The surface this binder covered on the host attachment protein from Alphaproteobacteria was one face of a helix and its neighboring loops, where exposed methionine and leucine side chains lay among charged ones. All structures and binding effects described here were computed, and experiments might show something different.

Target sequence, possibly one domain of the protein: MHKKLVIVADGSRAQLLSAKGRKLHTVLHEMENKDLGTHDTQLRKEGRTGGGHFYDPHSSTKCLEKECFAKDLSQEIKMRLLKGAFESIILVASPQMLGMLRKQLNSHITVDRSLCLEATHMNIEQLEDRIFD

Starting minibinder, 74 residues: SMALTLTLREVKDVSNLLLKKMAEEKSEEIVERNRKINEKQYDEMMKKYGSPDKSVTVRLVEDKNGLYFWLFPN

Folding the sequences together gives this model.
Amino acid sequence: MHKKLVIVADGSRAQLLSAKGRKLHTVLHEMENKDLGTHDTQLRKEGRTGGGHFYDPHSSTKCLEKECFAKDLSQEIKMRLLKGAFESIILVASPQMLGMLRKQLNSHITVDRSLCLEATHMNIEQLEDRIFD
Amino acid sequence: SMALTLTLREVKDVSNLLLKKMAEEKSEEIVERNRKINEKQYDEMMKKYGSPDKSVTVRLVEDKNGLYFWLFPN
Repeated sequence: MHKKLVIVADGSRAQLLSAKGRKLHTVLHEMENKDLGTHDTQLRKEGRTGGGHFYDPHSSTKCLEKECFAKDLSQEIKMRLLKGAFESIILVASPQMLGMLRKQLNSHITVDRSLCLEATHMNIEQLEDRIFD
Repeated sequence: SMALTLTLREVKDVSNLLLKKMAEEKSEEIVERNRKINEKQYDEMMKKYGSPDKSVTVRLVEDKNGLYFWLFPN
């Protein structure tokens, strides 16, 4: 019953995994920041910026930035905690992403450990070695 | 499942994510029924607290009718 939700993230992508004891068991979900470095074709018309980009700063200005990705990831984390039988979380993230996630997650979520580590390219064994040492 | 303390603003955000994921697998009737249940819970808490920045205790409930939020005052 000592199941933990493990988040491995940077500004471009994230994985959510389950863990028991000192082992990572299941990749539950994967996310990408699809807007990083791309143009949305529905924003190509002549807008306020005059380059085919049309953006309303009132409603969605931050969706194309790392902060928007961190918000989306935090919502996924909260949903997974509500759905699953997790007792706590472990955060493994790049410095910027870790800071943004801490802002989004409230203080009532038990965080067992936070590692400031860019680990989205590590395999399961490498992750286990860094998390459970 | 875990109970979380979330602001009503956060509840709305997570509810929208849940409904979006449901729409990928379930009929429009099921999704709309869940939307109405979640909106009723949210509206009752908004009447009580008067601000989306106030926090409530949240659980996610799954039964034969769907997957919806159960909100409790703090």

The binder's first helix laid V14, L17 and L18 against target M79, flanked by salt bridges from binder E10 to target K78 and from binder K21 to target E76. Binder strand residues L4, V58 and L60 gathered around target L82. Each candidate was made from the best design so far, called the parent, and compared with it.

S1Q/T5S/E10Y came out far behind in the prediction. The candidate could not be placed reliably on the target, so its contacts were unknown. Tyrosine could not replace the charge pairing of binder E10 with target K78, and serine offered less surface to target H108 than threonine had. Either loss may have contributed.

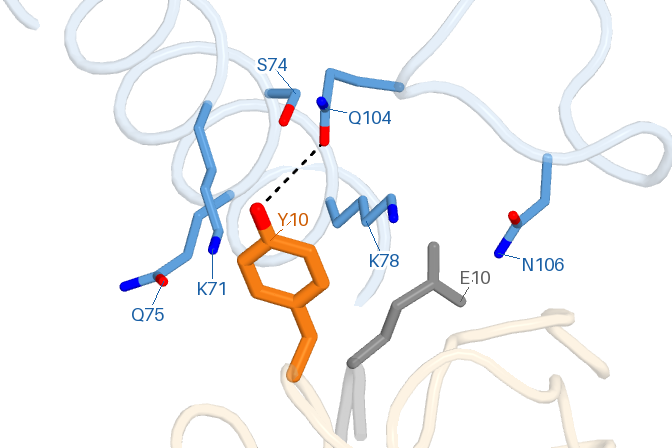
E10Y near target K78, Q104 and N106, with the old side chain in gray, the new one in orange and target residues in blue. Throughout, dashed lines are the polar contacts of just the one model drawn; a bond that most other predictions lack is treated as absent in the text.

S55K left predicted affinity about the same, and the parent was kept. Neither serine nor lysine at this position in the binder's second strand made a lasting target contact, so the added charge apparently had no partner.

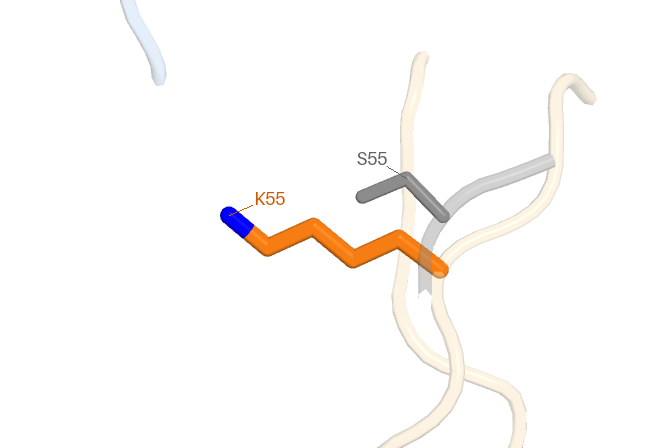
S55K, with no target residue close enough to draw.

E10R/L17Y/L67V was predicted to bind worse. Binder R10 hydrogen-bonded to the backbone of target K103 and Q104, but put a positive charge beside target K78, where a salt bridge had been. Binder Y17 added a hydrogen bond to target E76, while binder K21 lost its hold on target E76 and M79. The new hydrogen bonds probably did not repay the lost salt bridges.

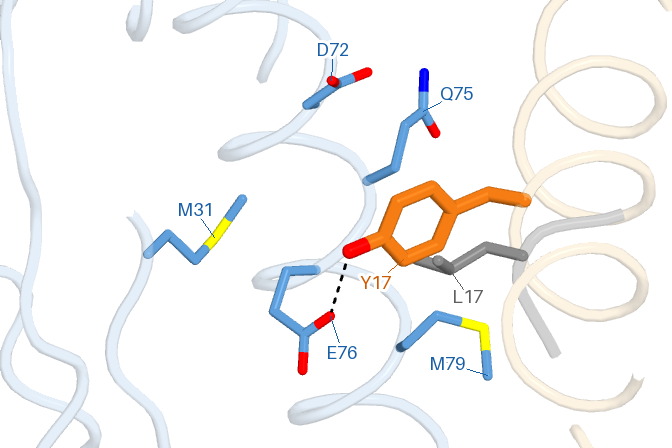
L17Y beside target Q75, E76 and M79.

With S1E/D13Q, predicted affinity was lower. Glutamine rested against target Q75 as aspartate had, but the binder's N-terminus loosened: E1 made no lasting contact, M2 lost its backbone hydrogen bond to target L81, and L4 left target K78. That pattern suggested trouble at the terminus, although neither substitution was tested alone.

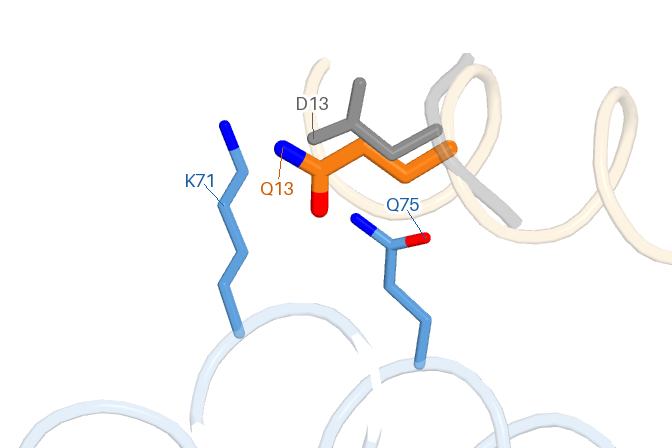
D13Q with target K71 and Q75.

S51N made no real difference to the prediction and was not kept. This binder loop position had no consistent contact with the target as either serine or asparagine.

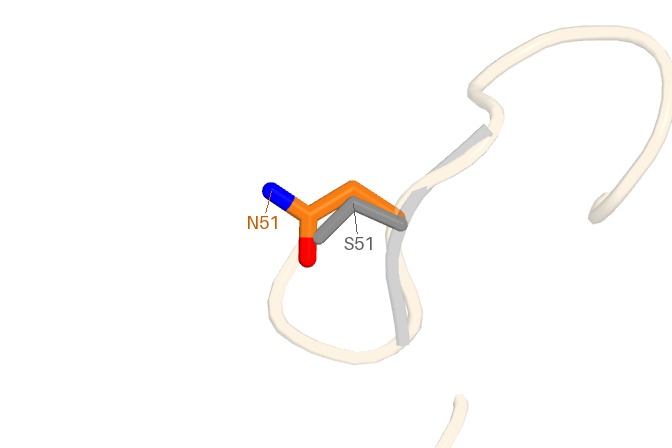
S51N, with no target residue within drawing range.

M2Y came out about level with the parent in the prediction, so methionine stayed. It had touched target L81 and E87 and made a backbone hydrogen bond to L81. Tyrosine lay against target G84 and A85 instead, and binder E10 gained a hydrogen bond to target N106, in what looked like an even trade.

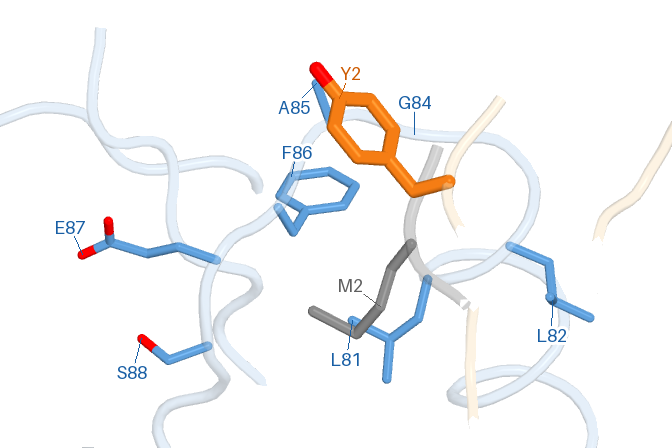
M2Y among target L81, G84, A85 and E87.

The calculation strongly disfavored L4Y/R59Y. No dependable binding arrangement emerged. Binder L4 had nestled among target K78, L81, L82 and I109, whereas binder R59 had only grazed target L82. A bulky, polar-tipped ring in the leucine's largely hydrophobic niche seemed the likelier problem, though the pair could not be separated.

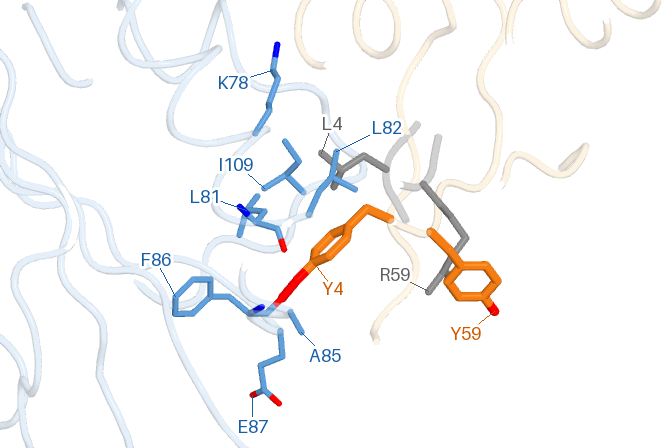
L4Y/R59Y with target K78, L81, L82 and I109.

T5I was predicted to bind more tightly and became the parent. The contacts of this first-strand position were unchanged: a backbone hydrogen bond to target N106 and packing against target H108. Isoleucine kept threonine's strand-friendly beta branching and added nonpolar surface, which may have covered the histidine ring better.

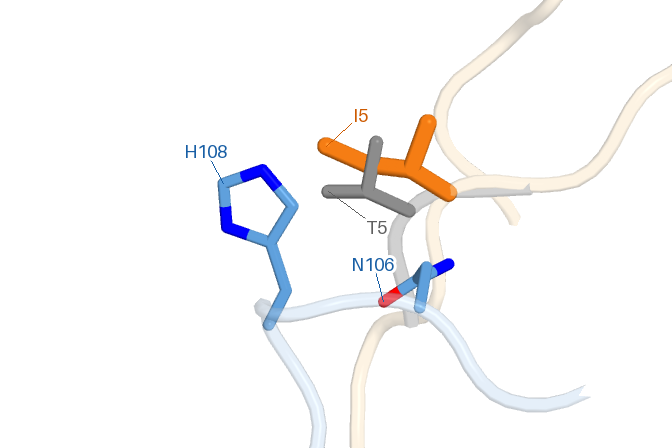
T5I next to target N106 and H108.

Predicted affinity was far lower for L4V/L6R/F69L. Its position on the target was uncertain, leaving only the old contacts to reason from. Valine shortened the side chain that had reached target L81, L82 and I109, and arginine brought a positive charge to where binder L6 had lain against target K78. Both were plausible costs.

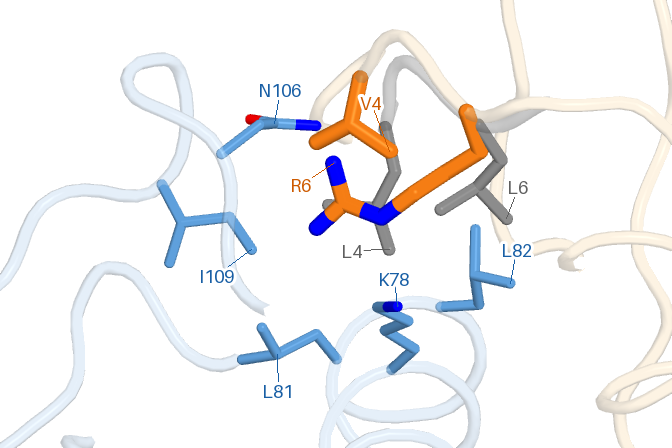
L4V/L6R laid onto the parent's pose, with target K78, L81, L82 and I109.

L17P/L18P/F69H was predicted to bind much more weakly. Binder P17 lost the leucine's contacts with target Q75 and M79, P18 kept target M79 but not K83, and the salt bridge from binder K21 to target E76 disappeared. Proline lacks the backbone hydrogen a helix needs, so two in a row probably distorted this one. New contacts from binder Y68 and W70 did not compensate.

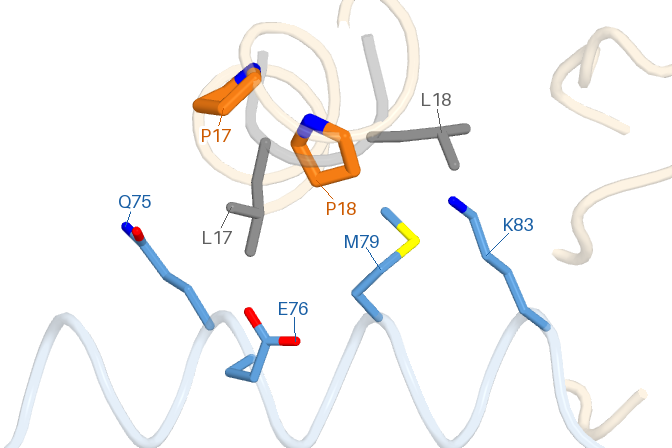
L17P/L18P facing target Q75, E76, M79 and K83.

I5P/L6K fell far behind the parent in the prediction. It yielded no trustworthy model of the complex. Proline likely disturbed the strand backbone that had hydrogen-bonded to target N106, while lysine at binder position 6 would have faced the like charge of target K78.

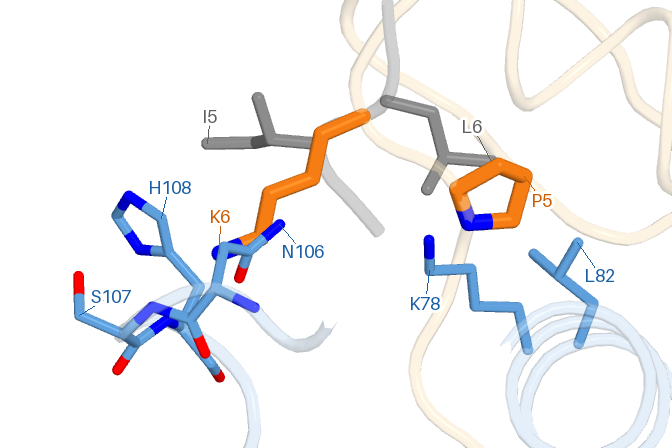
I5P/L6K laid onto the parent's pose, with target K78, N106 and H108.

S1P/V14L/F69I was disfavored by the calculation. Proline gave up the backbone hydrogen bond that binder S1 made to target G84 in this parent. Binder L14 kept target M79 but lost K78, and binder I69 no longer brushed target L82. Binder L4 and L17 also came away from target I109 and M79, respectively, which suggested a poorer fit across the site despite some new contacts elsewhere.

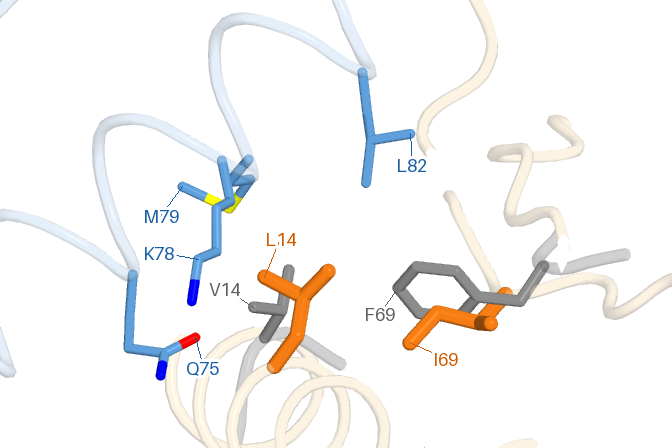
V14L/F69I with target Q75, K78, M79 and L82.

For L17I, the prediction was weaker binding. Both isomers touched target Q75 and M79, so the contacts did not explain the result. Isoleucine's branch next to the backbone may have suited this particular helical position less well.

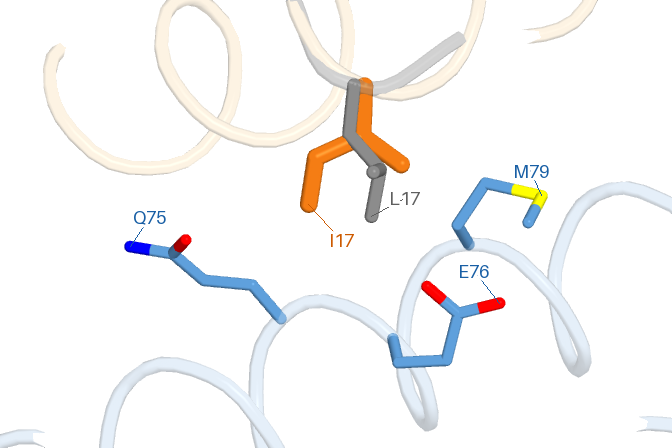
L17I beside target Q75, E76 and M79.

V14I/K21H came out ahead in the prediction, and both substitutions were carried forward. Binder I14 met target K78 and M79 as valine had, with an extra carbon to bury. Binder H21 stayed against target M79, swapped the salt bridge to target E76 for a hydrogen bond, and removed a like-charge encounter with target R80. Fuller packing, less repulsion or both could have outweighed the contacts lost by binder L4 with target L81 and binder D13 with target Q75.

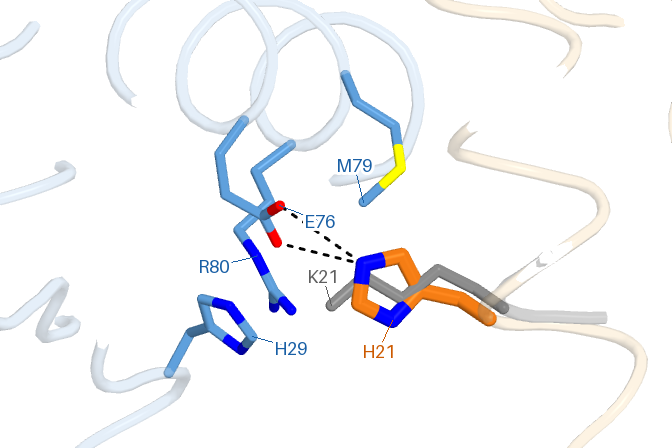
K21H with target H29, E76, M79 and R80.

R9Q/N38F/S51N was predicted to bind better and took over as the parent. None of these positions held a steady target contact before or after, so there was no direct explanation. Elsewhere, binder I14 gained target L82 and binder L6 eased away from target K78, perhaps reflecting a small shift in the fold. S51N alone had been neutral in an earlier parent, but no single substitution could be credited here.

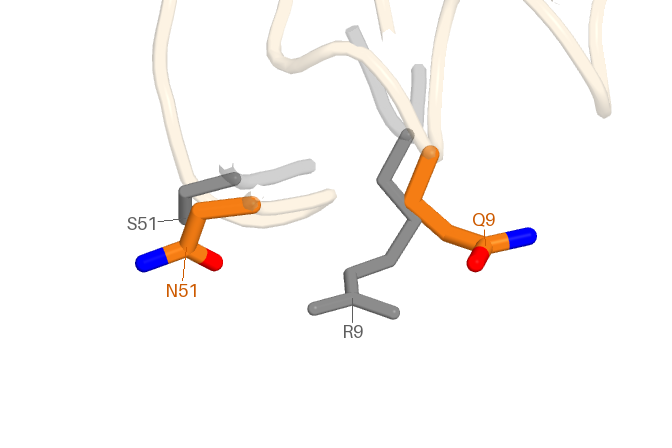
R9Q and S51N, with no target residue near enough to show.

L6E/E10K had much lower predicted affinity. The candidate found no convincing position on the target. Lysine at binder position 10 would have turned the attraction to target K78 into repulsion, and glutamate put a charge on a strand position bordering target L82. Offering an acid at position 6 evidently did not rescue the design.

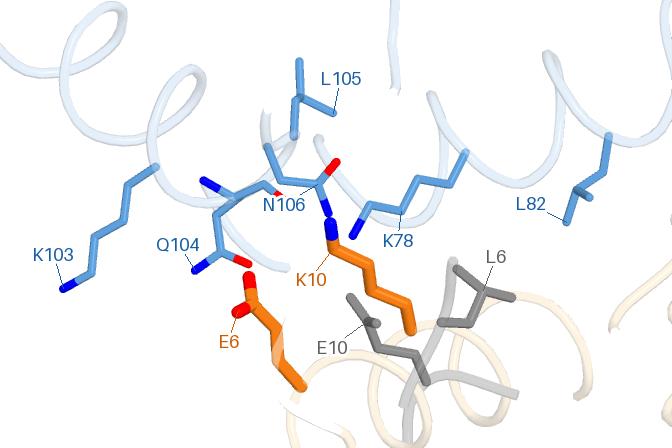
L6E/E10K laid onto the parent's pose, with target K78, L82, Q104 and N106.

S1M/M2H/L18E was predicted to bind far worse. The binder's first two residues lost their backbone hydrogen bonds to target G84 and L81, and binder L4 lost target I109. Binder E18 formed a salt bridge with target K83, but also set a charged side chain against the nonpolar target M79, and binder H21 lost its bond to target E76. The new ion pair was apparently too little to offset these changes.

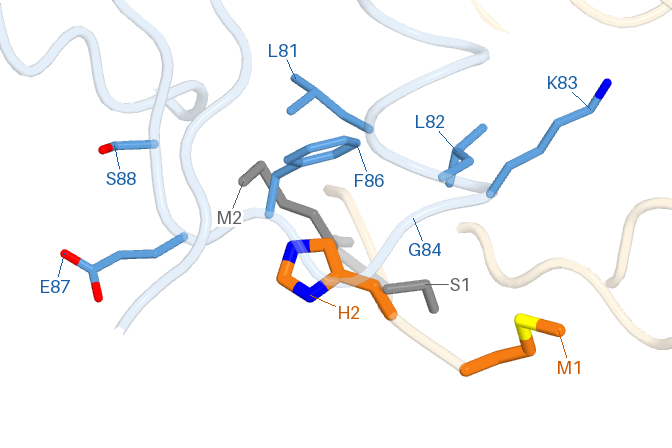
S1M/M2H near target L81, L82, G84 and E87.

The prediction put I14V/F69L behind the parent. Back at valine, binder position 14 touched target M79 but no longer K78 or L82, and binder L69 lost the phenylalanine's faint contact with target L82. Binder L6, D13 and V58 picked up contacts without closing the gap. This fitted a preference for isoleucine at 14, though F69L may have shared the cost.

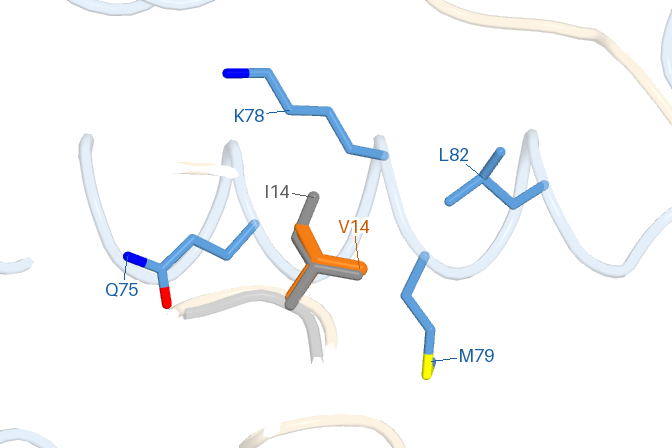
I14V with target Q75, K78, M79 and L82, the parent laid onto the candidate's pose.

The best design overall carried T5I/R9Q/V14I/K21H/N38F/S51N. It was predicted to bind far better than the starting design, with a confidently modelled interface.

Final sequence: SMALILTLQEVKDISNLLLKHMAEEKSEEIVERNRKIFEKQYDEMMKKYGNPDKSVTVRLVEDKNGLYFWLFPN

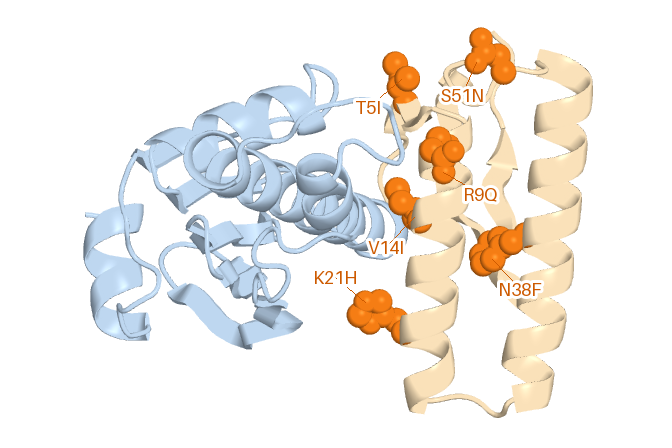
The whole final complex, with the target in pale blue, the binder in pale orange and side chains that differ from the start as orange spheres.

The predictions favored a binder that covered target M79 and L82 with aliphatic side chains: I14, L17 and L18 from the helix, and L4 and L60 from the strands. Shape mattered as well as hydrophobicity, since single substitutions favored leucine over isoleucine at binder position 17, and isoleucine over threonine at position 5, against target H108. Around that core, the favored design had an acid at position 10 for target K78, a histidine at 21 that bonded to target E76 without opposing target R80, and an N-terminal backbone paired with target L81 and G84.

The warnings came mostly from combined substitutions and were therefore less certain. The calculation disfavored candidates that replaced binder E10, put a charge at 6 or 18, resized L4, altered S1 or F69, or placed proline in the contacting strand or helix.